Researcher: A leucine flanked by lysines sits in a loop at the site we are considering on the target, a probable thioesterase. The binder is a helical minibinder of 91 residues.

The target sequence is: MKKSTYSFRVRYGETDKMGVVYHANYAQYLELGRTEWLRNIGFSYKWMEDNNIILPVINLNINYKKSAYYDDELCVVTKLKKLPTYRIEFYYEIRNNSGEILVTAETTLVFINNETKKLMKAPNYLLEKLKE

The starting design is: MSEILKAFREAAEDVEEEYDEDDDDDDEEDFVKLINKVIDLLIKFHKNGEISLGALDKLIFALLKIFAEADLDDFISKVAKALDSYEKEFS

Modelled complex:
Amino acid sequence: MKKSTYSFRVRYGETDKMGVVYHANYAQYLELGRTEWLRNIGFSYKWMEDNNIILPVINLNINYKKSAYYDDELCVVTKLKKLPTYRIEFYYEIRNNSGEILVTAETTLVFINNETKKLMKAPNYLLEKLKE
Amino acid sequence: MSEILKAFREAAEDVEEEYDEDDDDDDEEDFVKLINKVIDLLIKFHKNGEISLGALDKLIFALLKIFAEADLDDFISKVAKALDSYEKEFS
């Protein structure tokens, strides 16, 4: 599946007194990568909101391999694991400028109709964007 | 809550009786039907004042997590266990 890369710089507020990124902030970096991945195929959270679809994360697995520090330039590589059904699953790598893998991760999200609160299939609009 | 669990077990038995081991494509839709049936019942319980909004949200999230993690063979057992466990917490 097509991969996406999103680059950012670690901010001071994301680090402890030693300048090391707090582990909890990596989840937010993954969200940045996932959002960019969707945007790159022409799909948006705005469209889902307008169509009463929510996409909650229901499983997150993060493997921490190396620390990141204040002012490091990092990138999130994001890949779709397989075509969505009722679930959409992503694989991630967070890398530094040297190409070292700092974190690997996986997320599972589910499509929910916000009015009925029921599980639904991935919208056809998303599936069409994946073909483009 | 015990009423929801009973209804879920009855629906799960119907799905198991109709399960075609040679056709795996229908399994996810059967899981979704069961989960959505439980969600309807939980919403009814909330509207009747039998569970709080917080309990409703926790239970829906737990069901969705099981759906995302479980395979078909374990699905029915895990949902029944989650419903029973949360019944004890909120009773």

How do they meet?

Modeller: Every structure and outcome here is a computational prediction, and none is measured. That leucine is target L119, and binder V32, I35, L64 and F67 gather around it. Binder helix 2 runs along the target loops, pairing its E28, E29 and D40 with target R87, K121 and K118 respectively. Helix 3 reaches the strand residues I58 and V110 of the target.

Researcher: What happens with E29D, V32L and I35V, all in helix 2?

Modeller: That candidate scores far below the start and has no reliable predicted pose. Originally, binder E29 lies against target Y86 and pairs with K121, while binder V32 touches target Y86 and joins I35 on L119. Each change keeps the chemical class but alters side-chain length, so the fit may depend on reach, though no single change can be blamed.

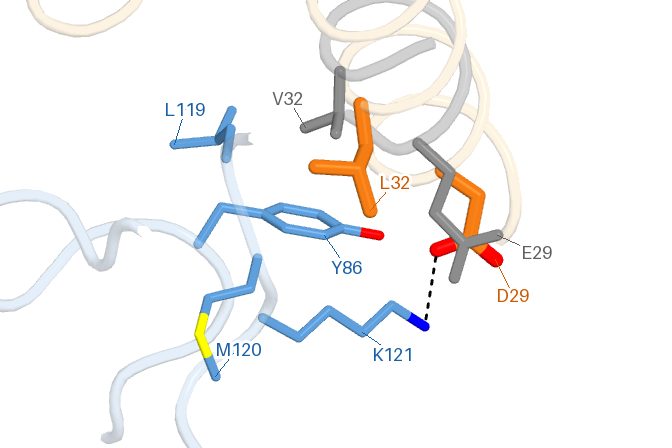
V32L and E29D are shown with target Y86, L119 and K121, with old side chains gray, new ones orange and target residues blue. In every panel, a dashed line is a polar contact in that particular model; the text goes by what most predictions agree on, which may be fewer bonds.

Researcher: And N36D in helix 2, with F67D and A68Y in helix 3?

Modeller: Predicted affinity decreases sharply, and the binder cannot be placed with confidence. Binder N36 normally hydrogen-bonds to the backbone of target L119, F67 nestles among target Y86, R87, V110 and L119, and A68 meets target I58. Aspartate lacks asparagine's hydrogen-bond donor and is costly to bury in place of a ring, while tyrosine needs far more room than alanine. Any of these could contribute.

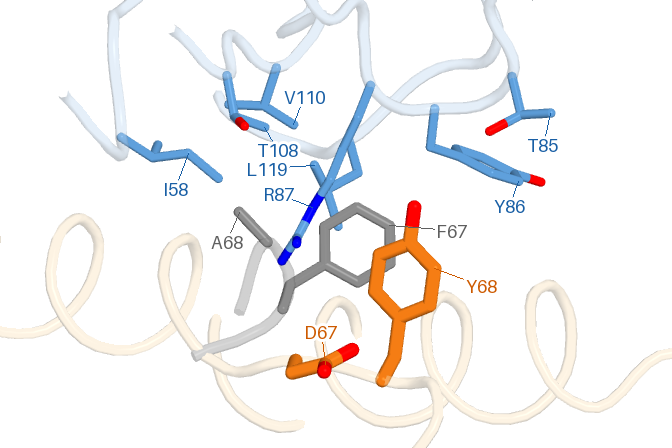
F67D and A68Y appear beside target I58, Y86, R87, V110 and L119.

Researcher: How about V32T, F61L and A68G?

Modeller: It scores about level, so the start remains the working design. Threonine, shaped much like valine, keeps position 32 against target Y86 and L119. In helix 3, L61 loses a faint contact with target I58, and G68 only grazes the strands. Binder E69 gains a backbone hydrogen bond to target R87, perhaps offsetting the loss of binder E28's packing on Y86 and E29's salt bridge to K121.

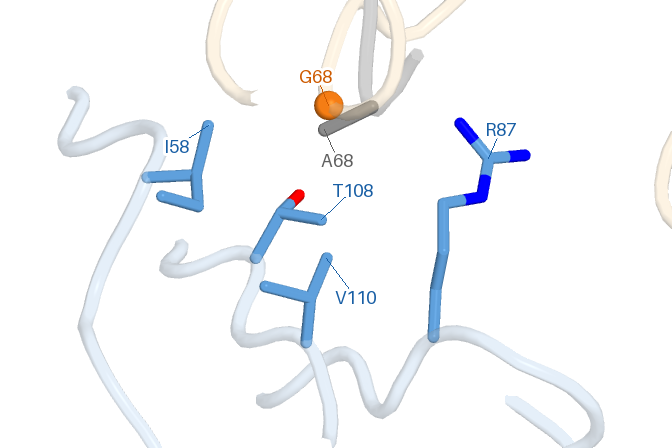
A68G is drawn with target I58, R87, T108 and V110.

Researcher: What does L64Y do alone?

Modeller: Predicted affinity increases, and this becomes the working design. The leucine in helix 3 rests against target I112 and L119. Tyrosine preserves that packing and adds a hydrogen bond to the backbone of target K117. A nonpolar ring with a polar tip seems well suited to this spot, where hydrophobic side chains lie beside accessible loop backbone.

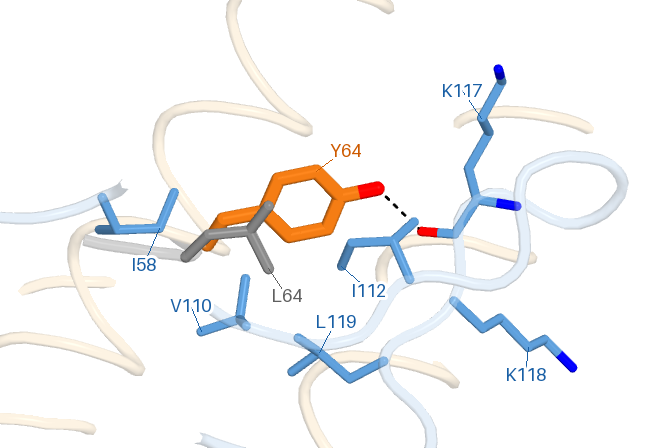
L64Y is shown among target I58, I112, K117 and L119.

Researcher: Suppose we combine N36L and Y64W.

Modeller: The candidate scores far below the working design, with no dependable pose. Binder N36 lies against target K118 and bonds to the L119 backbone, a bond that leucine's side chain cannot make. Tryptophan also puts a larger ring where Y64 meets target I112, K117 and L119. The pair does not separate the cost of lost polarity from that of added bulk.

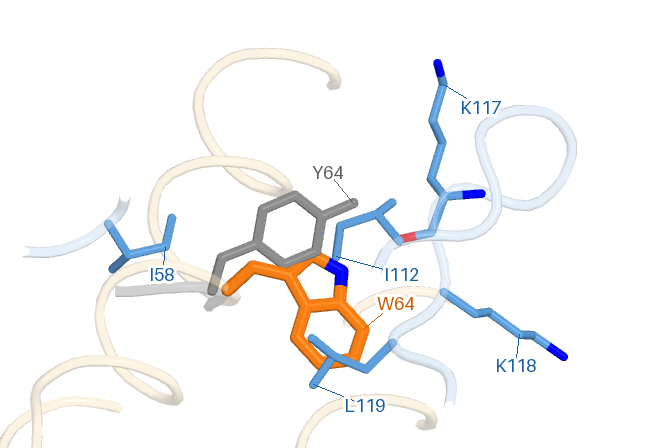
Y64W is laid onto the earlier design's pose, beside target I112, K117 and L119.

Researcher: And Y64R by itself?

Modeller: Predicted affinity decreases. Arginine still touches target I112 and bonds to the K117 backbone, but it gives up L119, and binder E29 loses its salt bridge to target K121. The hydrogen bond alone therefore seems insufficient. The ring's packing probably matters too, and a positive charge may be unwelcome by a lysine-rich loop.

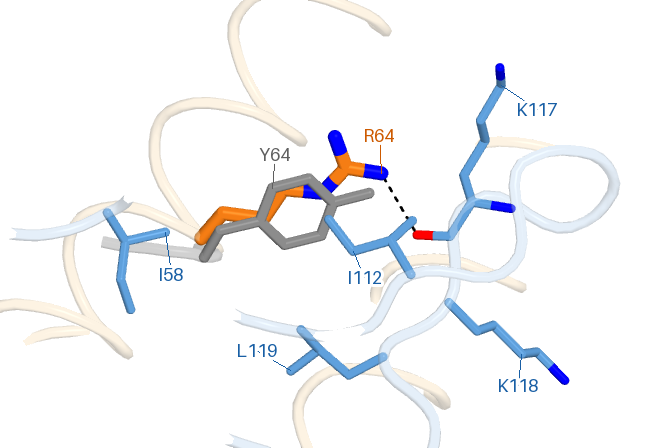
Y64R appears with target I112, K117, K118 and L119.

Researcher: What about E28T, Y64W and F67Y?

Modeller: This scores below the working design. Both new rings keep their predecessors' contacts, W64 adds packing against target P56 and K117, and binder K65 gains a hydrogen bond to the backbone of target I58. However, T28 retains only target Y86, losing glutamate's hydrogen bond to T85 and salt bridge to R87. That loss is a plausible cause, although it is not isolated. Tryptophan can at least be accommodated at position 64 in this model.

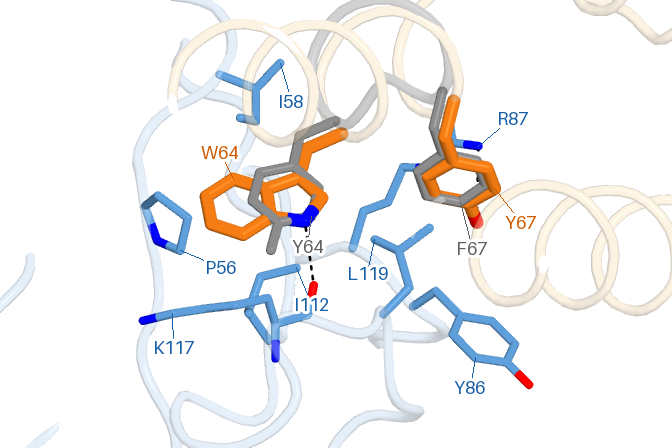
Y64W and F67Y are drawn with target P56, Y86, R87, I112, K117 and L119.

Researcher: How do I39T, D40Q and I60V fare?

Modeller: Together they decrease predicted affinity. Binder I39 lies along target K117 and K118, whereas T39 reaches only K117, and shortening I60 in helix 3 removes its own contact with K117. Q40 trades the salt bridge to target K118 for packing there and a bond to the T116 backbone. Binder I43 picks up K117, but the result suggests these lysines favor both cover for their hydrocarbon stems and an acid near their charged tips.

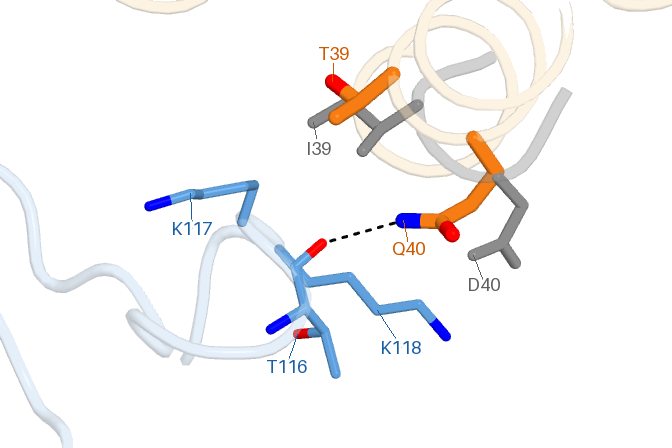
I39T and D40Q are shown beside target T116, K117 and K118.

Researcher: What is the effect of E17G?

Modeller: Predicted affinity is essentially unchanged, and the change is not kept. Neither residue makes a stable target contact from this position in helix 1. Glycine tends to destabilize helices, but no penalty is evident here.

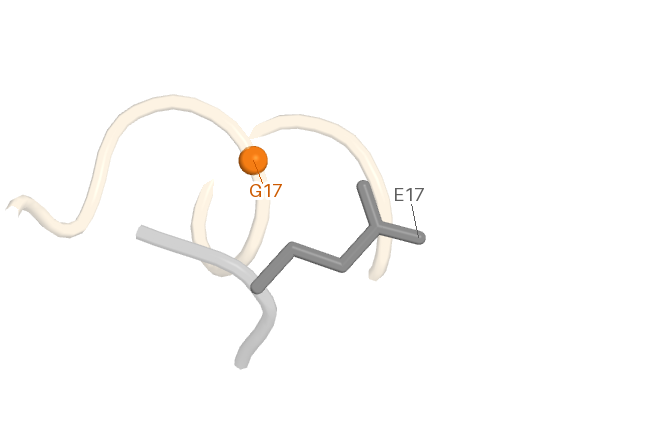
E17G is shown with the old binder laid onto the new pose and no target residue close enough to draw.

Researcher: And the charge reversal K6E?

Modeller: It scores on a par with the working design, which stays as it is. This helix 1 position also lacks a lasting target contact before or after. Extra negative charge away from the interface seems to offer little, even against a positively charged site.

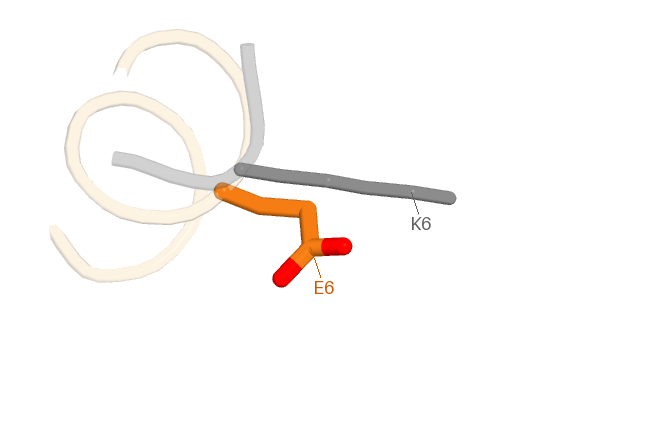
K6E is shown with no target residue near enough to appear.

Researcher: What comes of E29R with Y64R?

Modeller: A large decrease in predicted affinity. Binder E29 touches target Y86 and pairs with K121, whereas R29 puts a positive charge next to that lysine. R64 again loses target L119, and binder F61 comes off target I58. Since Y64R alone costs less, repulsion at position 29 probably adds to the damage.

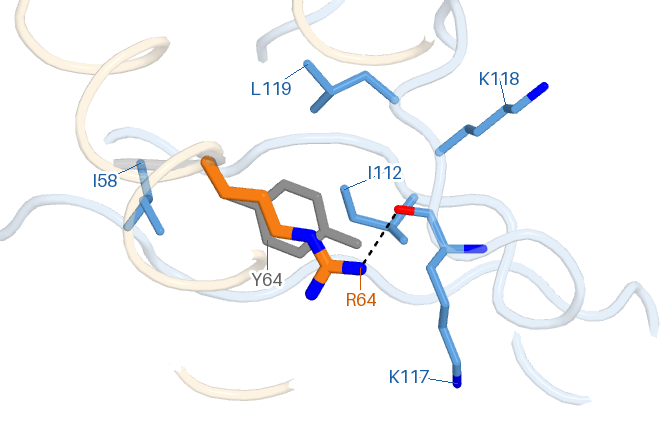
Y64R is drawn beside target I58, I112, K117 and L119.

Researcher: Take E28Y, I39Q and D40Q.

Modeller: That scores far below the working design and yields no trustworthy pose. It removes the acids that pair with target R87 and K118, and puts a polar amide where isoleucine covers target K117 and K118. Weakening helix 2's hold in several places may explain it, but the individual costs are unknown.

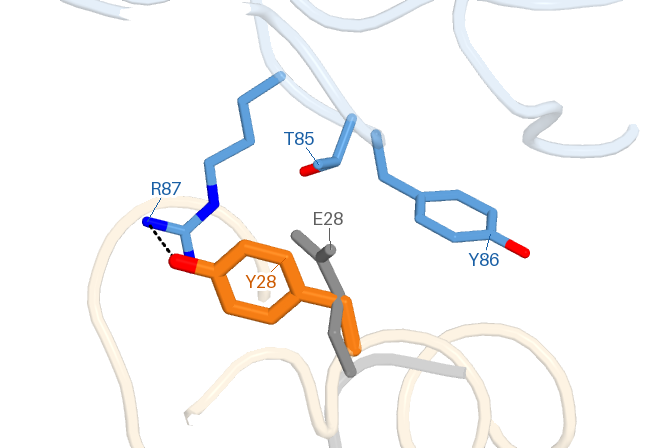
E28Y appears next to target T85, Y86 and R87.

Researcher: What about E28F, N36P and F61D?

Modeller: Predicted affinity decreases steeply, leaving the binding geometry uncertain. Phenylalanine cannot reproduce E28's polar bonds to target T85 and R87. Proline lacks the amide with which N36 can bond to the target L119 backbone, and it may distort helix 2. Aspartate brings a charge to where F61 meets the nonpolar target I58. Each is a possible cause.

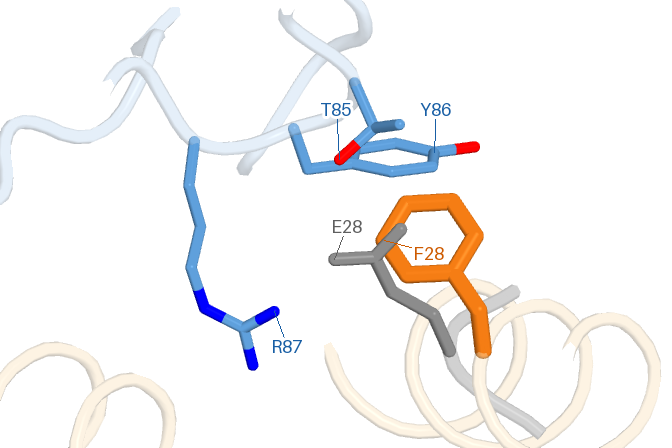
E28F is laid onto the earlier design's pose, with target T85, Y86 and R87.

Researcher: How does L53K compare?

Modeller: It scores about the same and is not carried forward. Although position 53 belongs to helix 3, neither leucine nor lysine engages the target consistently, which may be why such different side chains are tolerated.

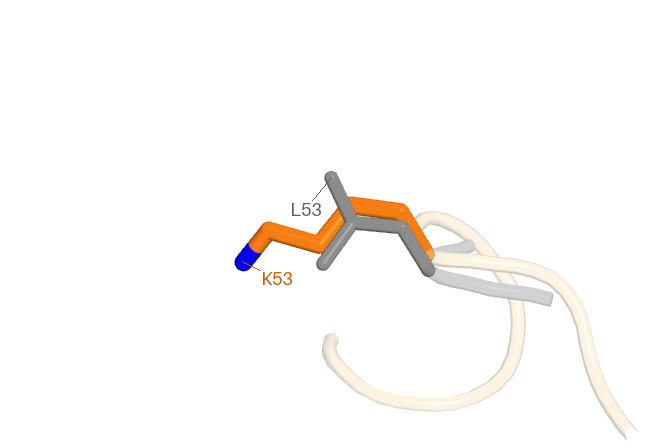
L53K is shown with no target residue within drawing range.

Researcher: And A11L, A68V and S85D?

Modeller: The candidate scores above the working design and replaces it. Where A68 touches only target I58, valine also reaches T108, and its backbone hydrogen-bonds to target R87. A small branched side chain plausibly fills the space over the strands better. Binder L11 in helix 1 and D85 in helix 4 make no regular target contact, but they could help indirectly, so valine cannot take sole credit.

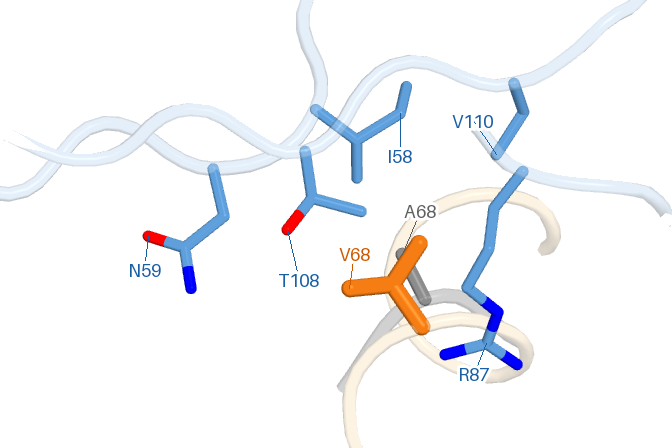
A68V is drawn with target I58, N59, R87, T108 and V110.

Researcher: What does I43N do?

Modeller: Predicted affinity holds roughly steady, so I43 stays. In helix 2, isoleucine just brushes target T116, while asparagine bonds to its backbone. Binder N36 and D40 also gain packing against target L119 and K118 respectively. A hydrogen bond at the rim may bring little because it replaces bonds to water.

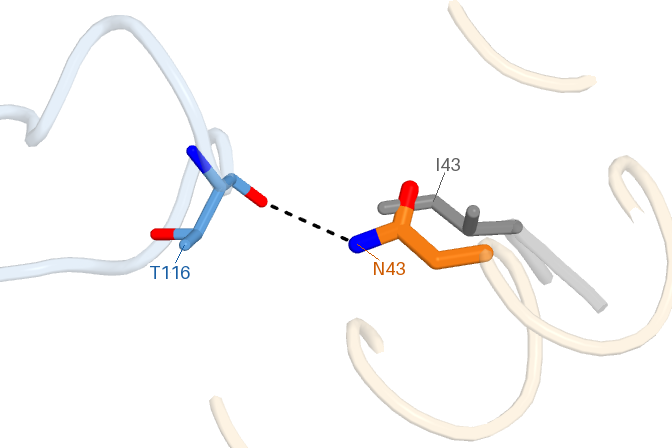
I43N appears beside target T116.

Researcher: And V38A with E89A?

Modeller: Predicted affinity increases, and both changes are kept. Neither position, in helix 2 and helix 4 respectively, has a persistent target contact before or after. Binder N36 gains packing against target L119, which could reflect a small shift of the helices, but the contacts do not really explain the gain.

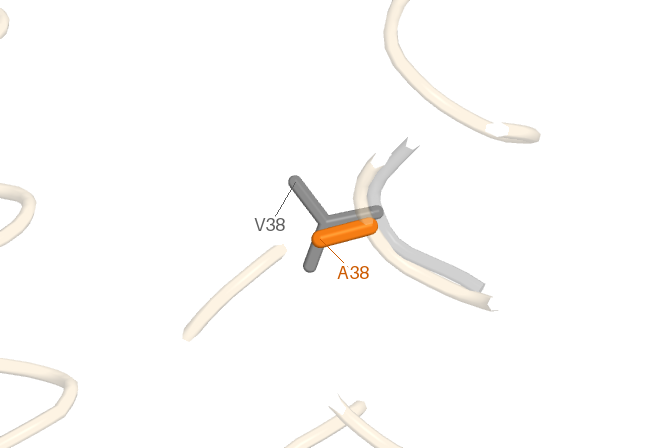
V38A is shown with no target residue close enough to include.

Researcher: Which design comes out best overall?

Modeller: The one carrying A11L, V38A, L64Y, A68V, S85D and E89A. It scores far above the start, and its interface is predicted with confidence.

Its sequence is: MSEILKAFRELAEDVEEEYDEDDDDDDEEDFVKLINKAIDLLIKFHKNGEISLGALDKLIFALYKIFVEADLDDFISKVAKALDDYEKAFS

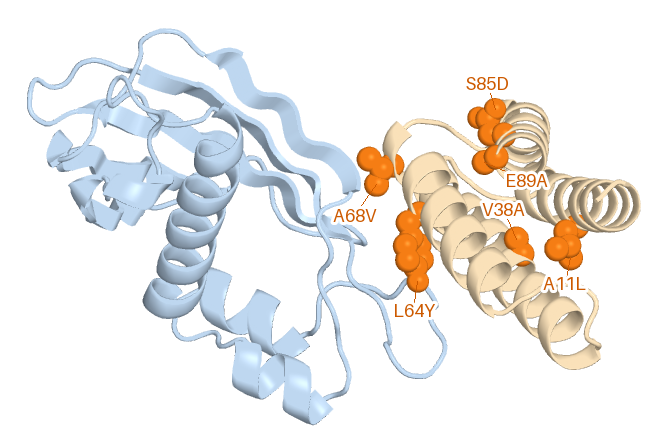
The whole final complex is shown with the target pale blue, the binder pale orange and the side chains that differ from the start as orange spheres.

Researcher: So what does this target want from a binder?

Modeller: The predictions favor a nonpolar center supplied by helices 2 and 3. Binder V32, I35 and an aromatic ring at 67 surround target L119, with positions 32 and 67 also meeting target Y86. The clearest single preference is tyrosine at 64, which combines packing on target I112 and L119 with a bond to the K117 backbone. Valine at 68 appears to suit target I58 and T108, and the amide of binder N36 suits the L119 backbone.

Around that center, they favor acids at binder 28, 29 and 40, facing target R87, K121 and K118, and isoleucines at 39 and 60 along the target's lysine stems. They argue against arginine at 29 or 64, removing the paired acids, replacing N36, putting aspartate in place of the contacting rings, or resizing several contact residues at once. Much of that evidence comes from combined changes, so the overall pattern is firmer than the share of any one position.